Scientist: How does a binder cover exposed hydrophobic side chains when charged ones lie right beside them? That is the problem at this site, formed by helix, strand and loop residues of a polymerase nucleotidyl transferase domain-containing protein from Cyanophyceae.

The target is: MTSLLETLTPTIKKQFSEIFQDNLISLIVFGSQARGDATPESDIDILVVLKDKKQKQTKREQIIDFITEISLEFGVLISCIYANNQDFETEKSPLMLNVRREGIPL

The starting minibinder is: MSEVHIVALAIASKRRPDQKVRARRLMKSKPTLEELMSFLKEVSPPVPGALEFILEVVEENKGEGEEAVIEALRKVLGAIFYAVLELENENQ

In silico complex, binder last:
Amino acid sequence: MTSLLETLTPTIKKQFSEIFQDNLISLIVFGSQARGDATPESDIDILVVLKDKKQKQTKREQIIDFITEISLEFGVLISCIYANNQDFETEKSPLMLNVRREGIPL
Amino acid sequence: MSEVHIVALAIASKRRPDQKVRARRLMKSKPTLEELMSFLKEVSPPVPGALEFILEVVEENKGEGEEAVIEALRKVLGAIFYAVLELENENQ
Repeated sequence: MTSLLETLTPTIKKQFSEIFQDNLISLIVFGSQARGDATPESDIDILVVLKDKKQKQTKREQIIDFITEISLEFGVLISCIYANNQDFETEKSPLMLNVRREGIPL
Repeated sequence: MSEVHIVALAIASKRRPDQKVRARRLMKSKPTLEELMSFLKEVSPPVPGALEFILEVVEENKGEGEEAVIEALRKVLGAIFYAVLELENENQ
């Protein structure tokens, strides 16, 4: 992970916890940040694991406000993908296999 | 104001990779009002009512100064860009 992402981690955890509350199971960084080949221009790829991923729809505006604030202040984009916990633990898709293999829990 | 316009603009912009690159660049910079309006006016024509929506955002915020208009339009840009990312990452 880049030093910028390490600096942002407390803010990311706090904000997603406030948005999703007890529905939030895990935040897992993947992609270039997790592999160690990220640059300062790289996006931050996060899998958001929820008890019920339908909650992302009702919280969409709050998520957009947060992502927009981060891009304004730090010049970096957060790209989020959402999964139910059960799907994350059992799904055999290339994405879920990669996140389970190389992902870094925040 | 209008999620319908945001989604329609995202669908139109997804077909135009050059617009996604420009949107990303604008989000990572501190764009001027002129830069934001130029981009938003360029992406609006394929979407009926989109320009009117953008002008309403400007009207709603102009009383609070140019910085408020810029901030509101950056949120519109962010909403469009995030919608494009969701469409690209749809797992259905």

Colleague: Burying nonpolar surface is favorable, but burying a charge without a partner is costly. All the structures and outcomes here are computed predictions, plausible but not verified by measurement.

Scientist: What does Glu86Leu do, in the binder's fifth helix?

Colleague: It is expected to hurt, so the start remains our baseline, the best design so far. An acid becomes hydrophobic, but neither design docks reliably enough for contacts to explain the result.

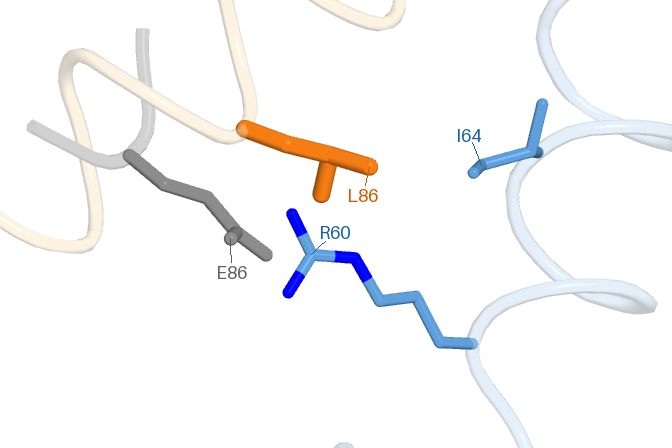
Glu86Leu, with the old side chain gray, the new one orange, and target Arg60 and Ile64 blue. Only one of the repeated predictions is pictured each time, with dashes for its possible hydrogen bonds; some don't hold up in repeat predictions, and the text doesn't count them.

Scientist: And Phe81Tyr, in the same helix?

Colleague: The modelled interaction gets stronger, and this becomes the baseline. With an added hydroxyl, the binder settles into a defined position. Tyr81 only grazes target Leu77, which hardly explains the gain.

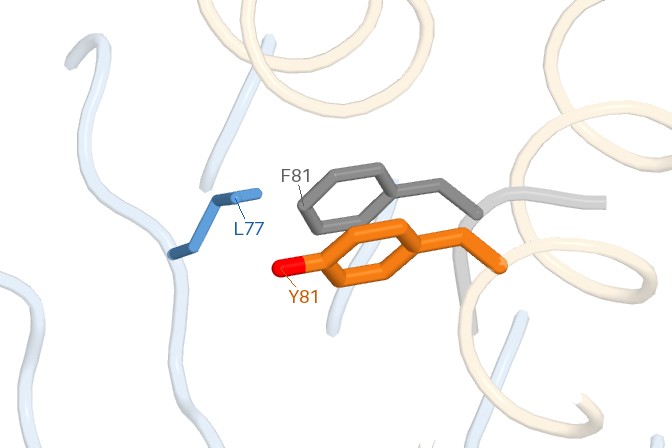
Phe81Tyr beside target Leu77.

Scientist: What about Arg24Lys/Ala83Lys, in the second and fifth helices?

Colleague: That variant is predicted to bind more weakly. In the baseline, Arg24 forms a salt bridge with target Asp43 and rests against target Leu77, while Ala83 brushes target Arg60. Lys24 may reach less well, or Lys83 may repel that arginine, but the variant's placement is uncertain.

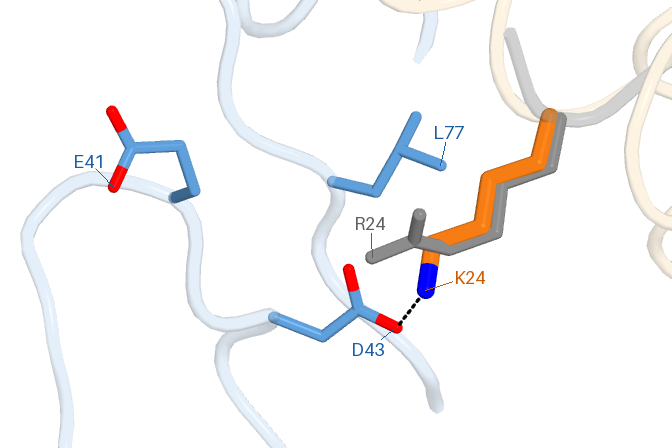
Arg24Lys with target Glu41, Asp43 and Leu77.

Scientist: Met27Gly/Ala79Leu, in those same helices?

Colleague: Binding is far less likely, by the model, and no clear docking remains. Met27 lies against target Leu77 and has a backbone hydrogen bond with target Ser71; Ala79 just reaches target Ile64. Glycine probably sacrifices packing and helix stability, while leucine may crowd the interface.

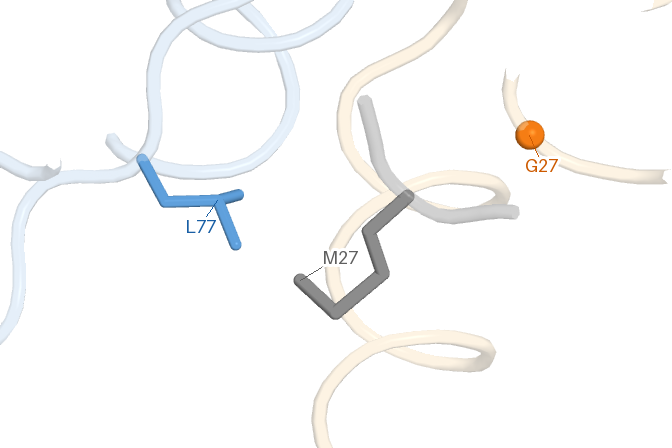
Met27Gly near target Leu77, overlaid on the baseline pose.

Scientist: How does Lys75Leu/Tyr82Arg fare, in the fifth helix?

Colleague: The modelled interaction gets much weaker, with no dependable pose. Leucine cannot keep Lys75's salt bridge to target Asp65. Binder Tyr82 packs against target Ile67 and hydrogen-bonds to the backbone of target Ile78, a combination arginine probably cannot reproduce. Either edit could be responsible.

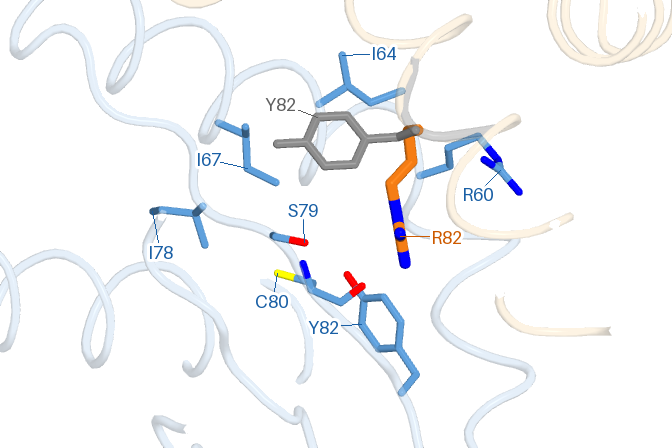
Tyr82Arg on the baseline pose, with target residues including Ile64, Ile67 and Ile78.

Scientist: What if the only edit is Lys75Arg?

Colleague: Weaker binding is predicted. The charge is preserved, yet the arrangement in which Lys75 pairs with target Asp65 becomes uncertain. Perhaps arginine's broader tip fits this pose less well.

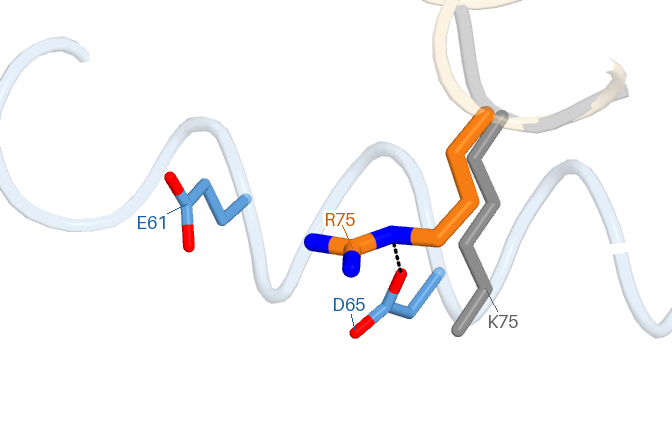
Lys75Arg with target Glu61 and Asp65.

Scientist: And Tyr82Arg alone?

Colleague: It is expected to hurt badly, so this edit suffices to unsettle the complex. Replacing the ring against target Ile67 with a charge probably exchanges good packing for a desolvation cost.

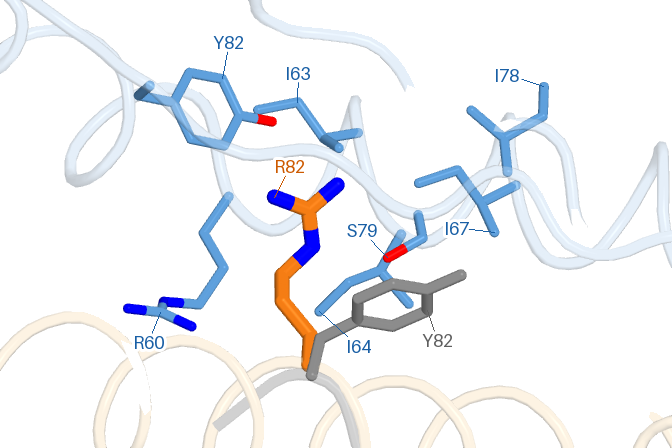
Tyr82Arg overlaid on the baseline pose, near target Ile63, Ile64, Ile67 and Ile78.

Scientist: What happens with Met27Asn/Lys30Val?

Colleague: The model makes binding much less likely and cannot place the binder reliably. Asparagine is short and polar, plausibly a poor substitute for methionine against target Leu77. Lys30, in a binder loop, only skims target Leu72, though its replacement may also matter.

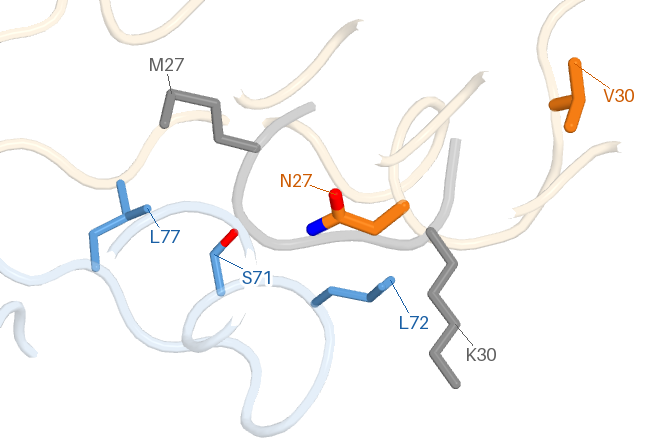
Met27Asn/Lys30Val on the baseline pose, with target Ser71, Leu72 and Leu77.

Scientist: And Arg24Lys/Tyr82Arg together?

Colleague: Predicted binding is far weaker, again without a settled pose. The edits replace Arg24, which pairs with target Asp43, and the ring against target Ile67. Tyr82Arg alone does severe damage, so the share due to Lys24 is unclear.

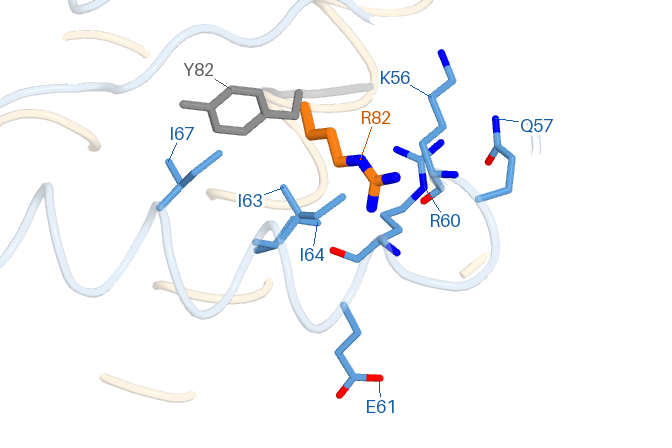
Tyr82Arg superimposed on the baseline pose, with target residues including Arg60, Ile63 and Ile67.

Scientist: What does Met27Leu/Glu86Leu do?

Colleague: This variant is predicted to bind much more tightly and becomes the baseline. Leu27 keeps the packing against target Leu77, without the hydrogen bond to Ser71. Glu86's salt bridges to target Lys56 and Arg60 give way to leucine packing against those residues and target Ile63, Ile64 and Tyr82, plus a backbone hydrogen bond with Lys56. The long hydrocarbon stems of lysine and arginine can form part of a hydrophobic pocket.

The binder also shifts. Its His5 now meets target Glu61 and Ile64 and hydrogen-bonds to Asp65, while its Arg74 loses a hydrogen bond to target Ser71 and its Lys75 leaves Asp65. Since Glu86Leu alone hurts the starting design, any benefit from it presumably depends on Leu27, Tyr81 or the shifted pose.

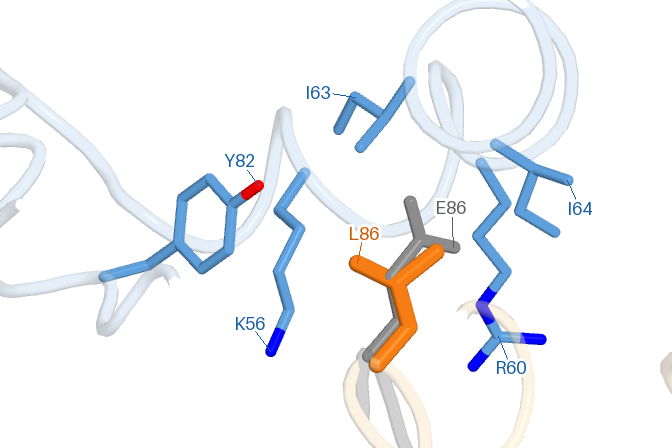
Glu86Leu with target Lys56, Arg60, Ile63, Ile64 and Tyr82, the old binder overlaid on the new pose.

Scientist: How about Lys75Phe/Gln92Tyr?

Colleague: The modelled interaction is essentially unchanged, and the baseline stays. Lys75 now leans on target Leu72; phenylalanine also reaches target Asp65 and Thr68, with no evident net benefit. Neither residue at the binder's tail, position 92, holds a lasting contact.

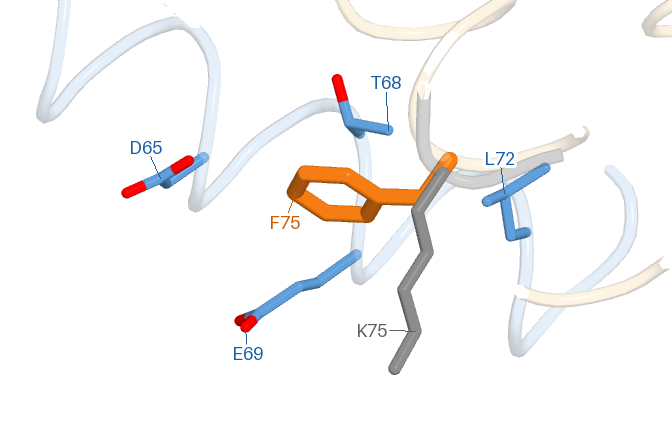
Lys75Phe with target Asp65, Thr68, Glu69 and Leu72.

Scientist: Met1His/Tyr81Ala?

Colleague: That pair is expected to hurt greatly, and the docking becomes uncertain. Met1, at the binder's N-terminus, lies against target Glu61, while Tyr81 makes only glancing contact with target Leu77. These modest contacts don't explain so large a loss, though the ring might support the binder's own fold.

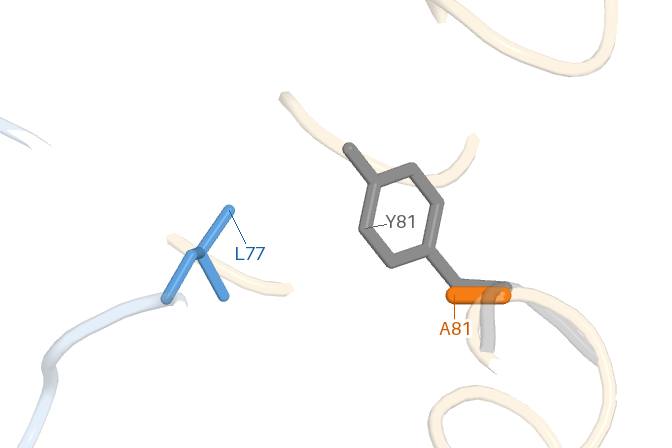
Tyr81Ala near target Leu77, overlaid on the baseline pose.

Scientist: What about Ala79Lys/Leu85Trp, both in the fifth helix?

Colleague: It is less likely to bind, by the model. Ala79 lightly touches target Ile64 and Thr68; lysine packs against both and pairs with target Asp65. Leu85 grazes target Ile78 and Ser79; tryptophan rests on Ser79 and hydrogen-bonds to the backbone of target Cys80. Binder Tyr82 also gains contact with Ile64. However, binder His5 loses Ile64 and Asp65, and binder Leu9 loses target Arg60. The larger side chains may gain their contacts at the first helix's expense.

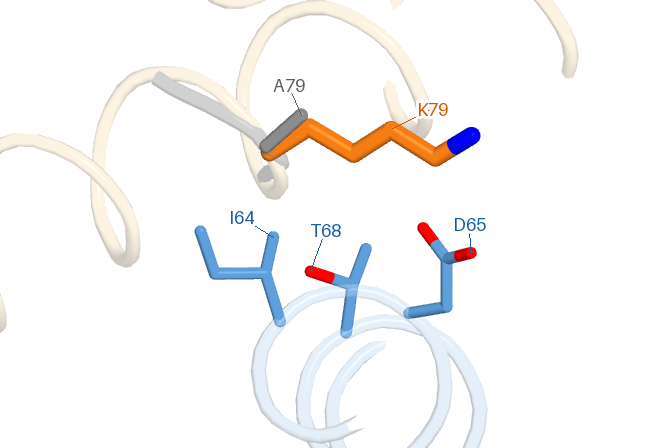
Ala79Lys with target Ile64, Asp65 and Thr68.

Scientist: And Lys28Asp, in the second helix?

Colleague: The modelled interaction becomes far weaker, with no trustworthy pose. Lys28 forms a salt bridge with target Asp43, hydrogen-bonds to the backbone of target Glu41 and lies along target Leu77. Aspartate is shorter and probably repels that acidic loop.

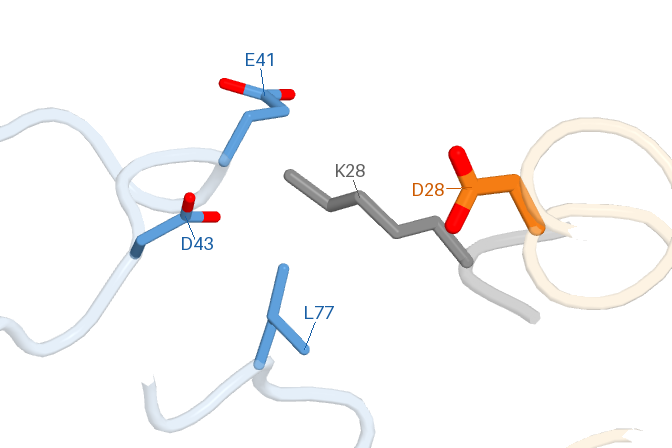
Lys28Asp with target Glu41, Asp43 and Leu77.

Scientist: What comes of Arg74Gly/Glu90Trp?

Colleague: Much weaker binding is predicted, and the placement is unresolved. Both sit in the fifth helix: Arg74 covers target Leu72, while Glu90 touches target Lys56 and Gln57 and pairs with Arg60. Glycine may loosen the helix, and tryptophan replaces a complementary charge with bulk; their effects cannot be separated.

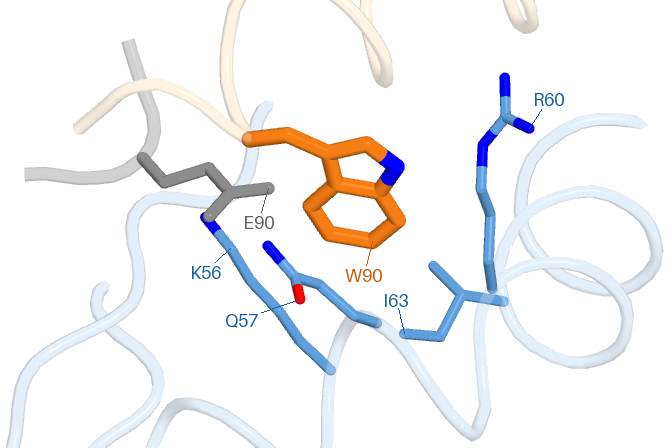
Glu90Trp with target Lys56, Gln57, Arg60 and Ile63.

Scientist: And Arg74Pro/Tyr82Phe?

Colleague: By the model, binding is far less likely, with no reliable docking. Binder Tyr82 nestles against target Ile67, Thr68 and Ser71, hydrogen-bonding to Ser71 and the Ile78 backbone. Phenylalanine lacks the hydroxyl, but proline could distort the helix and forfeit Arg74's contact with target Leu72, so the hydroxyl's value remains uncertain.

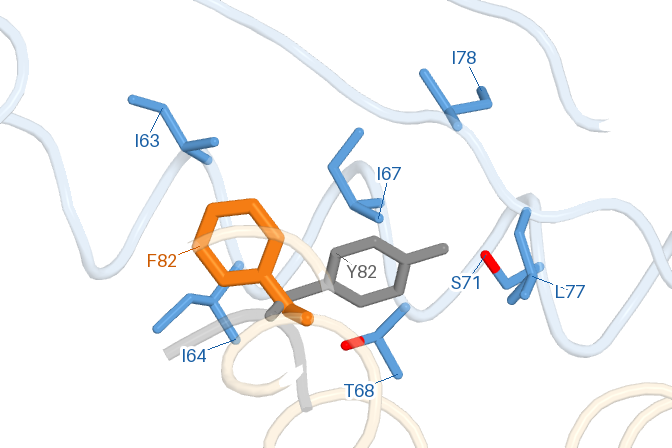
Tyr82Phe with target residues including Ile67, Thr68, Ser71 and Ile78.

Scientist: What about Val4Met/Lys75Arg?

Colleague: It is predicted to bind more tightly, and both edits are kept. In the first helix, Val4 has no persistent contact, whereas methionine just reaches target Asp65. Position 75 trades packing against target Leu72 for a salt bridge with target Glu69. Lys75Arg hurts in the earlier pose, so the shift may give arginine a better partner, although Met4 could also account for the gain.

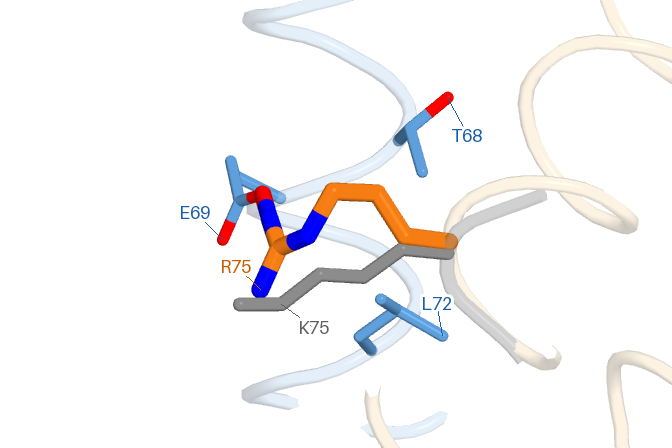
Lys75Arg with target Thr68, Glu69 and Leu72.

Scientist: Which design is best overall?

Colleague: That one, carrying Val4Met/Met27Leu/Lys75Arg/Phe81Tyr/Glu86Leu. It is far more likely to bind than the start, by the model, and its interface is confidently predicted.

Its sequence is: MSEMHIVALAIASKRRPDQKVRARRLLKSKPTLEELMSFLKEVSPPVPGALEFILEVVEENKGEGEEAVIEALRRVLGAIYYAVLLLENENQ

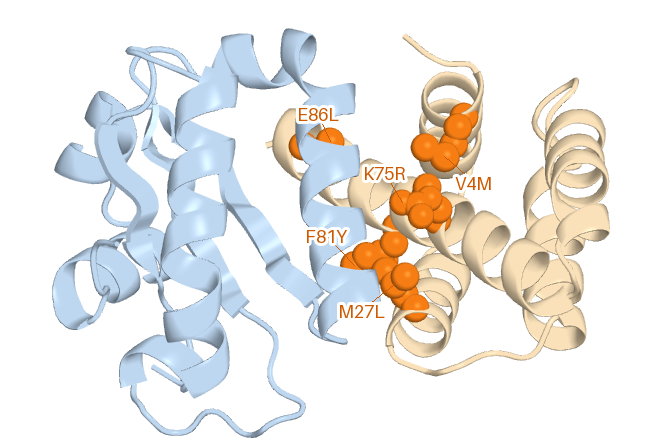
The final complex, with the target pale blue, the binder pale orange and side chains that differ from the start as orange spheres.

Scientist: So what does this target want from a binder?

Colleague: The predictions favor a hydrophobic center: binder Leu27 and Tyr81 against target Leu77, binder Tyr82 against target Ile67 with hydrogen bonds to Ser71 and the Ile78 backbone, and, in this setting, binder Leu86 beside target Ile63 and Ile64.

Around it they favor matched charges: binder Arg24 and Lys28 at target Asp43, binder Glu90 at target Lys56 and Arg60, and, depending on the pose, binder Arg75 at target Glu69. Binder His5 hydrogen-bonds to target Glu61 and Asp65, and binder Asn89 to target Lys56 and the backbone of target Tyr82.

The clearest things to avoid in the binder are arginine at 82 and aspartate at 28. Paired edits also argue against small or polar residues at 27, alanine at 81, helix breakers at 74, and added bulk that costs the first helix its contacts.